The target is a rhodanese domain-containing protein from Hyphomicrobiales, and the sequence used may cover only one of its domains. Its binding site spans two helices and the neighbouring loops, and mixes nonpolar side chains with polar and charged ones.

Target sequence: MDQMTPRAPSSPTGELGENGIVDAATAREEALAGRLLLVDIRTPMEWQRTGVGDAAEAISLQDPSFLQKVLDLVGEDKSKAIAVICATGNRSSWLAGEMRRLGFHNIYDVNEGMMGSFSGPGWLGRGLPTERPA

The starting design is a 68-residue minibinder: FREELEFYLRMIERYLRYLERNGLDPAYYFVRSLYELVRRVSDDPREIEKARSYYNAAYDIYKRYKNQ

Folding the sequences together gives this model.
Amino acid sequence: MDQMTPRAPSSPTGELGENGIVDAATAREEALAGRLLLVDIRTPMEWQRTGVGDAAEAISLQDPSFLQKVLDLVGEDKSKAIAVICATGNRSSWLAGEMRRLGFHNIYDVNEGMMGSFSGPGWLGRGLPTERPA
Amino acid sequence: FREELEFYLRMIERYLRYLERNGLDPAYYFVRSLYELVRRVSDDPREIEKARSYYNAAYDIYKRYKNQ
Repeated sequence: MDQMTPRAPSSPTGELGENGIVDAATAREEALAGRLLLVDIRTPMEWQRTGVGDAAEAISLQDPSFLQKVLDLVGEDKSKAIAVICATGNRSSWLAGEMRRLGFHNIYDVNEGMMGSFSGPGWLGRGLPTERPA
Repeated sequence: FREELEFYLRMIERYLRYLERNGLDPAYYFVRSLYELVRRVSDDPREIEKARSYYNAAYDIYKRYKNQ
């Protein structure tokens, strides 16, 4: 019998894949196109030290309004595509799991982070643009 | 949305016991933001008080972790 190549079901808008993980370059492309909300969940100090990705919204997980701000940006539609990124993937991987349990079924983890991990070189390692936070 | 919030609030009891053993900063911050959301969207004082008690419990766990 022929090859057992799994066929992905119809992709989410923008070809983000099914496993809830997205690389930094793809997340940037989808965010610039308006198909993805990309959230940098790091601390304000971390933002100041590296900049924030040019396609990312800076909303710290330490902010007591974190969930409200995310819901405001997606119009309280939990089915909209959201990706979260932190420094090295630990915080974002945990957070993506918890938001999925809360009903955010179209959530993605940029698990290579800003600084890189075993999953990839990261936003900075890929040379993707950053901006200073306001 | 309320039904999902109520379900997640019940699940938090399990996570608070896990946090107690592990002292996880992200879990505390997430429970705090969930409380703030429930306070704004819920019209049921019992839900708000339940969310507040979970937030207070998570804060106590977080303090014990940071004091080690």

All structures and outcomes here are computed rather than measured, so real binding may differ.

On the target, the loop from L61 to S65 leads into a helix bearing L67, Q68 and L71, followed by a loop with E76 and K78. The other helix presents R91, W94, L95, E98, R101 and L102. The binder's helix 2 lies across this surface, with helix 1 alongside. Each mutant is built on, and compared with, the best design so far, called the incumbent. All mutations are in the binder.

Once E36I is introduced, the predicted interaction with the target weakens. In helix 2 of the incumbent, E36 rests against target P64. The mutant cannot be placed reliably, so its contacts are unknown. Isoleucine could in principle suit a proline ring, but this position may prefer a longer side chain with a tip that tolerates water.

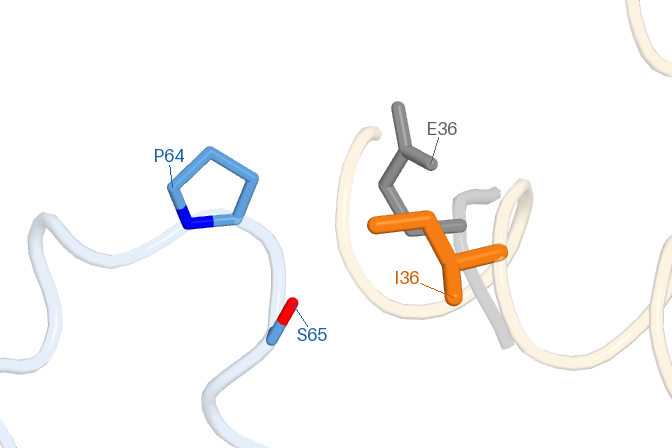
E36I near target P64 and S65, with the old side chain in gray, the new one in orange and target residues in blue. Dashes in these pictures mark polar contacts in a single prediction; only those that persist from model to model count as bonds in the text.

Following F30Y, the target is expected to be bound less well than by the incumbent. Binder F30, in helix 2, sits among target L67, W94, L95, E98, M99 and L102. The mutant's position is uncertain, but a plausible reading is that this mostly nonpolar pocket has little room for an added hydroxyl and no good partner for it.

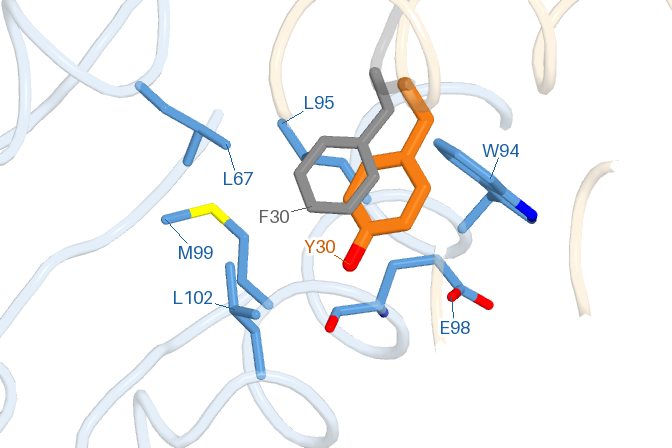
F30Y laid onto the earlier design's pose, with target L67, W94, L95, E98, M99 and L102.

The R32E mutant's modelled grip is looser than before. Binder R32, in helix 2, hydrogen bonds to the backbone of target Q62 and lies against P64. No dependable arrangement emerges for the mutant. Glutamate cannot donate that hydrogen bond, and its charge may be unwelcome near target D63.

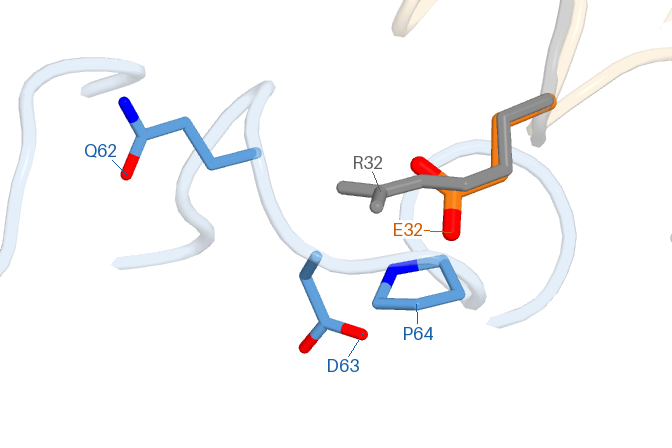
R32E laid onto the earlier design's pose, beside target Q62, D63 and P64.

S33N is predicted to bind more loosely than the incumbent. The small binder S33 sits in helix 2 directly against target L67. The mutant's contacts are unresolved, though asparagine may simply be too large for a spot where the two chains approach closely.

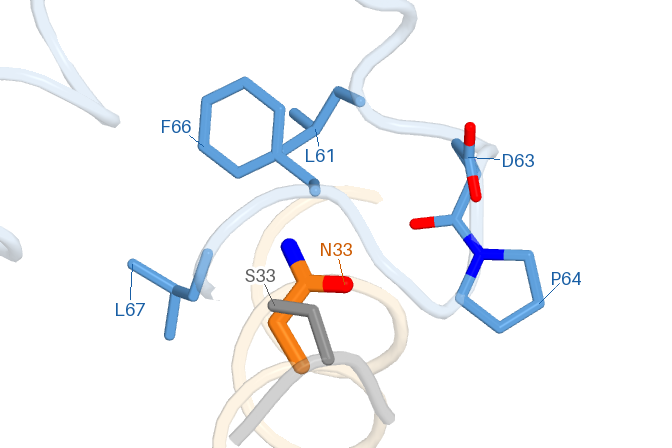
S33N laid onto the earlier design's pose, with target L61, D63, P64, F66 and L67.

With F1S, the computed interaction persists essentially unaltered, and the incumbent stays. F1, at the binder's N-terminus, leans on target K78, whereas serine makes no lasting contact. The terminal ring therefore seems to contribute little.

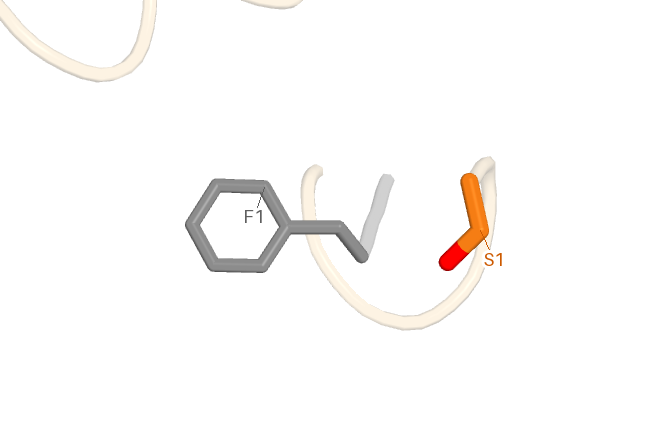
F1S, with the old binder laid onto the new pose and no target residue close enough to be drawn.

After S33T, the target should be bound less well than by the incumbent, according to the prediction. Threonine keeps the hydroxyl of the serine facing target L67 but adds a methyl group, and the mutant has no clear placement. Together with S33N, this suggests that position 33 has little spare room.

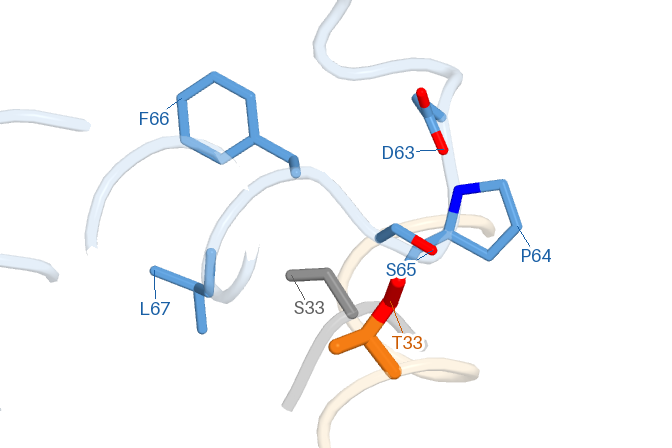
S33T beside target D63, P64, S65, F66 and L67.

The F30H mutant has a looser predicted hold than the incumbent. Histidine replaces the phenyl ring that sits between target L67, W94 and L95, and the resulting complex is poorly defined. As histidine is smaller than phenylalanine and tyrosine is larger, polarity is the likelier shared problem.

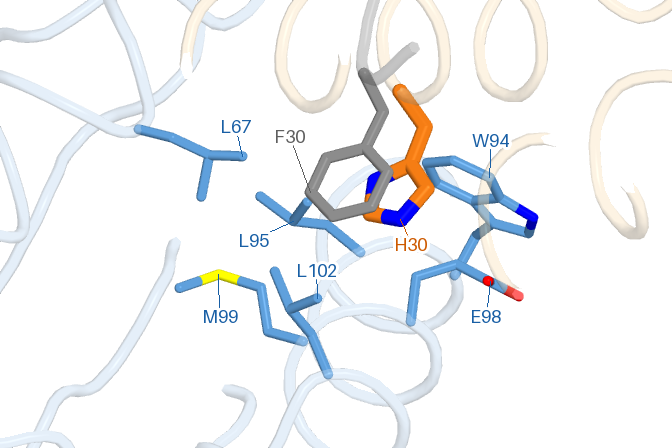
F30H laid onto the earlier design's pose, among target L67, W94, L95, E98, M99 and L102.

The combination of F1M, S33D and R40Y is probably looser than the incumbent, as modelled. The original residues touch target K78, L67 and Q68, respectively, and the new contacts cannot be established. A carboxylate beside target L67 would fit the earlier difficulties at position 33, but the three effects cannot be separated.

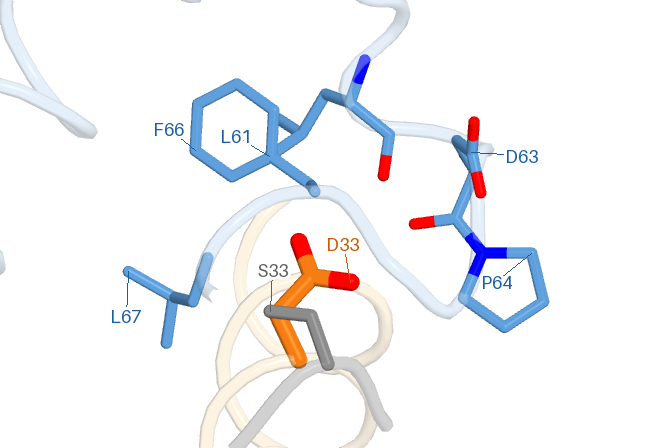
S33D laid onto the earlier design's pose, with target L61, D63, P64, F66 and L67.

Once E4I is introduced, the expected interaction stays about the same, and the incumbent is retained. Binder E4, in helix 1, forms a salt bridge with target K78 that isoleucine cannot make. The bridge may thus be dispensable, although the mutant's placement is too uncertain to show whether anything replaces it.

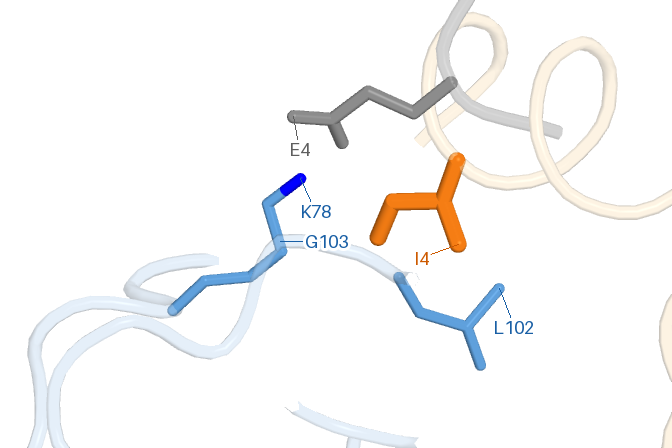
E4I near target K78, L102 and G103.

Following E4A, predicted binding falls below that of the incumbent. Alanine also gives up the bridge to target K78, and again no reliable pose is found. Loss of charge alone cannot account for the difference from E4I. The larger isoleucine might offer compensating contact, but the structures do not settle this.

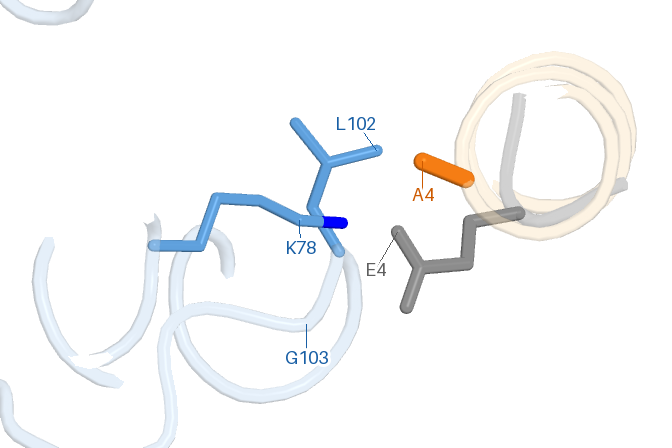
E4A laid onto the earlier design's pose, near target K78, L102 and G103.

The Y29F, R32F and R40T mutant's computed grip is looser than before. In helix 2 of the incumbent, Y29 lies against target L61 and Q62 and hydrogen bonds to Q62, R32 bonds to the Q62 backbone, and R40 touches Q68. The new side chains can make neither hydrogen bond to Q62. With the complex ill defined, no single mutation can be blamed.

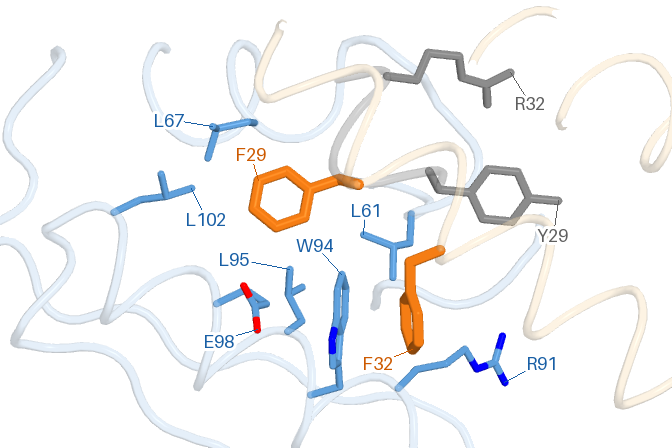
Y29F and R32F, with target L61, L67, R91, W94, L95, E98 and L102.

Together, P26L, Y29F and V41Y are predicted to bind more tightly than the incumbent, and this mutant takes its place. All three lie in helix 2. Binder L26 meets target L61, R91 and W94, as proline did. F29 stays against target L61 and Q62 but lacks the hydrogen bond. Where V41 had no steady contact, Y41 lies against target Q68 and hydrogen bonds to Q68 and E76. Binder A27 loses its contact with target W94.

The longer reach and hydroxyl of Y41 offer an attractive explanation, and leucine may cover its patch better than proline, but none of these mutations is tested alone. The design can evidently do without the hydroxyl at position 29.

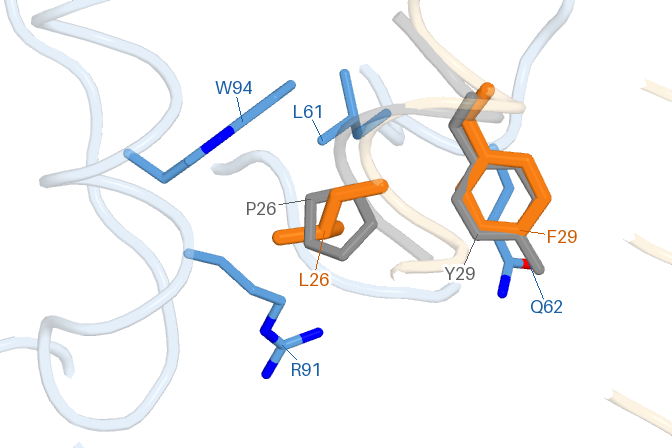
P26L and Y29F beside target L61, Q62, R91 and W94.

Once Y18N, F29H and F30L are introduced, the modelled interaction weakens relative to the new incumbent. The binder also adopts a different pose. Position 18 in helix 1, which only grazed target W94, now meets P64. Position 29 moves from target L61 and Q62 to L102, and L30 retains only W94 from the pocket that F30 occupied. Because the whole binder shifts, these contacts say little about how each mutation would behave in the original pose.

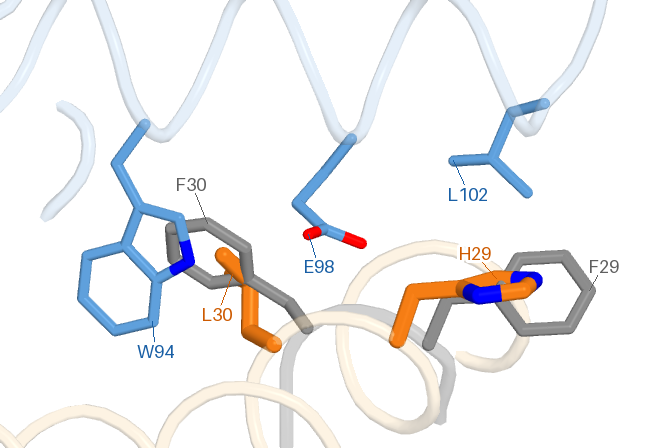
F30L and F29H with target W94, E98 and L102, the old binder laid onto the new pose.

Following E4Q, R14M and F29G, the target is expected to be bound far less well than by the incumbent. Binder R14, in helix 1, forms a salt bridge with target E98 and lies against the like-charged R101. The mutations remove that bridge, the one from binder E4 to target K78, and the ring covering target L61 and Q62. Glycine also tends to destabilize helices. Any of these could contribute, and the mutant has no trustworthy pose.

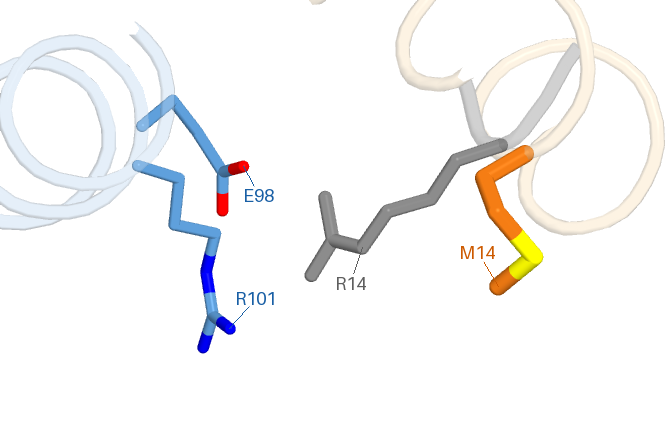
R14M laid onto the earlier design's pose, beside target E98 and R101.

The E4Y mutant's predicted grip is looser than before. Tyrosine cannot keep the salt bridge to target K78, and where its ring goes is unclear. Set beside the earlier E4I and E4A, it shows that added bulk is not a general substitute for the glutamate.

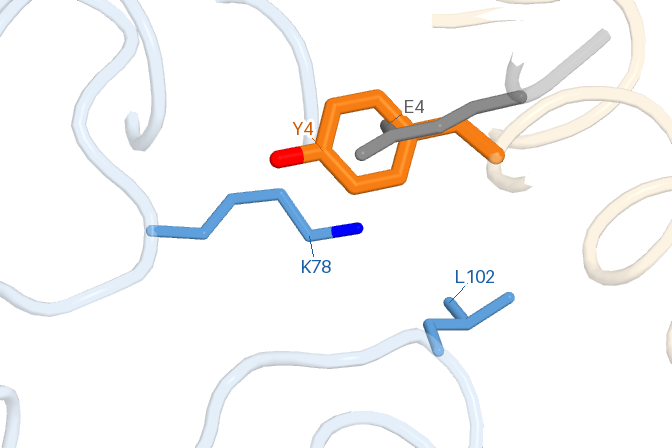
E4Y near target K78 and L102.

R14Q, F30P and L34W together are expected to bind far more loosely than the incumbent. Glutamine forfeits the salt bridge to target E98. Proline replaces the pocket-filling F30 and is liable to distort helix 2, while tryptophan may crowd the space where binder L34 meets target L67 and L102. These remain inferences, since the mutant cannot be positioned with confidence.

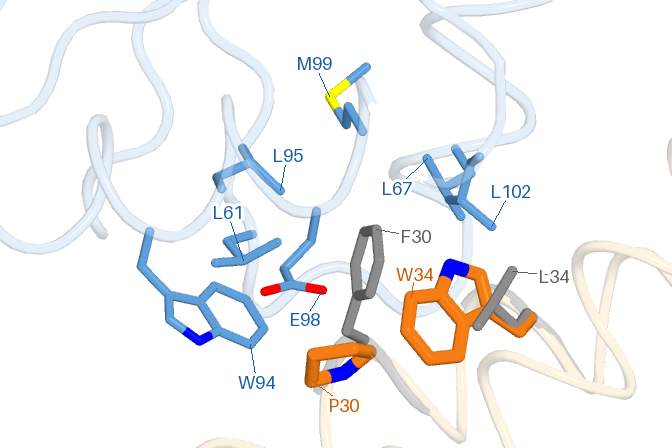
F30P and L34W laid onto the earlier design's pose, with target L61, L67, W94, L95, E98, M99 and L102.

With F7Y, S33V and L34M, the computed interaction weakens greatly. In the incumbent, F7 of helix 1 lies against target R101 and L102, L34 touches L67 and L102, and S33 hydrogen bonds to the backbone of target P64 and L67. The mutant's contacts are undetermined. Valine is branched and cannot make the serine's hydrogen bonds, which fits the earlier results at position 33, but the other two mutations may share responsibility.

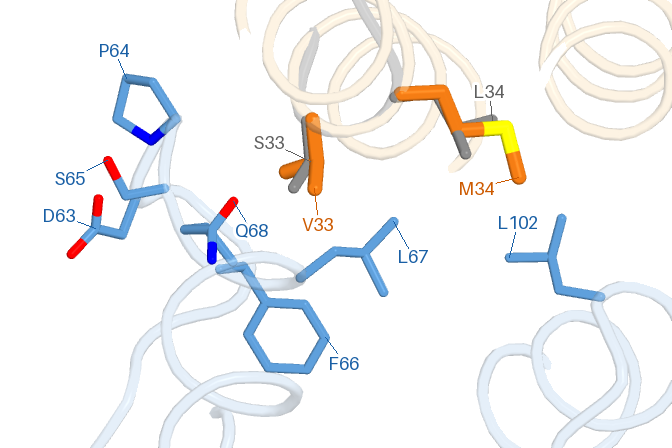
S33V and L34M laid onto the earlier design's pose, with target D63, P64, S65, F66, L67, Q68 and L102.

After E4W, R14Y and F29H, predicted binding is far poorer than the incumbent's. The salt bridges to target K78 and E98 are both forfeited, and a more polar ring replaces the phenylalanine that covers target L61. No convincing pose results. Every mutant lacking R14 fares much worse, but each carries other mutations, so the arginine's importance is only suggested.

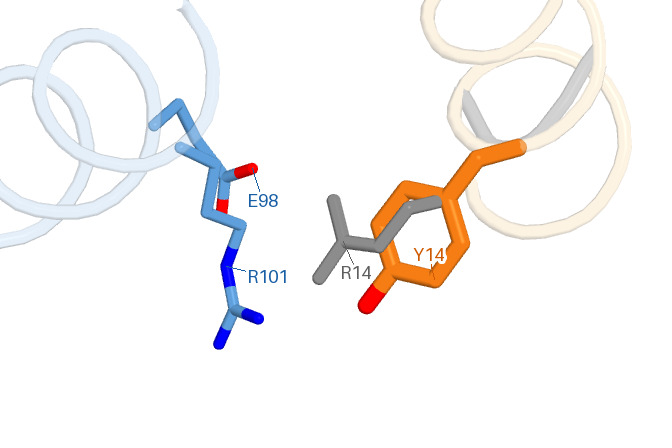
R14Y laid onto the earlier design's pose, beside target E98 and R101.

The F30L mutant's predicted grip is far tighter than before, and it becomes the incumbent. Leucine keeps contact with target W94, L95 and E98 while giving up L67, M99 and L102. Binder A27 regains target W94. In helix 1, F7 and M11 lose contact with target R101, and Y8 with L102.

The contacts alone do not explain so large a gain. A compact, nonpolar side chain may let helix 2 settle more comfortably against the target, an advantage that the polar histidine would not share. Since F30L helps on its own, the earlier setback with Y18N and F29H probably stems from one or both of those mutations, or from their combination with it.

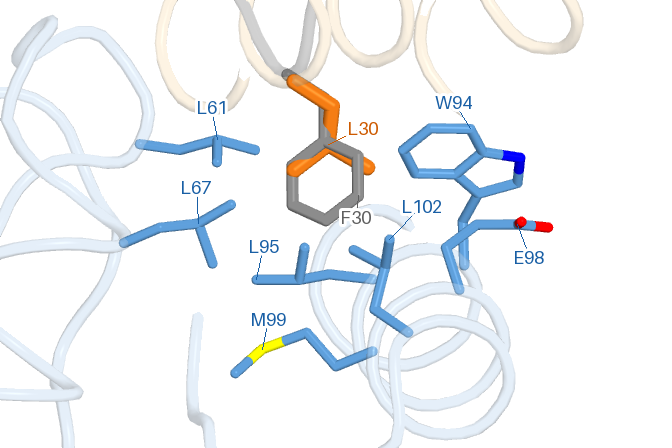
F30L among target L61, L67, W94, L95, E98, M99 and L102.

The best design overall carries P26L, Y29F, F30L and V41Y. It is predicted to bind far better than the starting design, with a confidently modelled interface.

Final sequence: FREELEFYLRMIERYLRYLERNGLDLAYFLVRSLYELVRRYSDDPREIEKARSYYNAAYDIYKRYKNQ

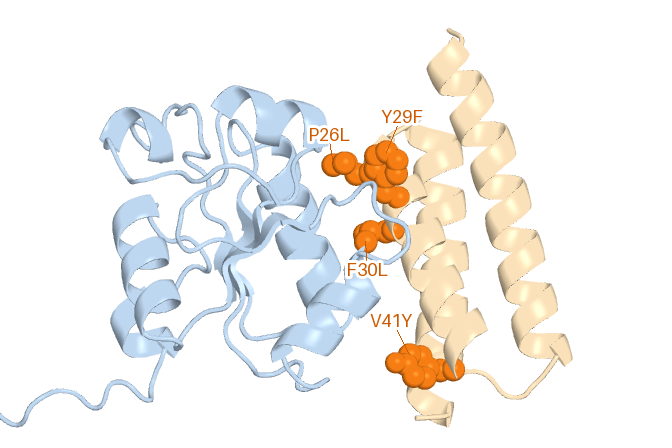
The final complex, with the target in pale blue, the binder in pale orange and the side chains that differ from the start as orange spheres.

For this target, the predictions favor a helix that lays nonpolar side chains across L61, L67, L71, W94, L95 and L102. The clearest preference is at binder position 30, where leucine outperforms phenylalanine and the polar rings of tyrosine and histidine fall short. Binder L26, F29, L34 and L37 complete this face, though their individual contributions are not isolated.

Along the target's Q62 to L67 stretch, the predictions favor a small serine at binder position 33 and arginine at 32, both hydrogen bonding to the backbone, with glutamate retained at 36. At the end of the helix, a tyrosine at 41 can reach target Q68 and E76. From helix 1, binder R14 and Y15 engage target E98, F7 and M11 cover L102, and E4 and Y8 meet K78. Position 1 appears to matter little, and position 4 tolerated isoleucine in the starting design but otherwise does best as glutamate.

The changes to avoid, on these predictions, are polar rings at binder position 30, larger or branched side chains at 33, a negative charge at 32 and isoleucine at 36. With less certainty, the same goes for removing R14, replacing the nonpolar ring at 29, or placing glycine or proline within helix 2.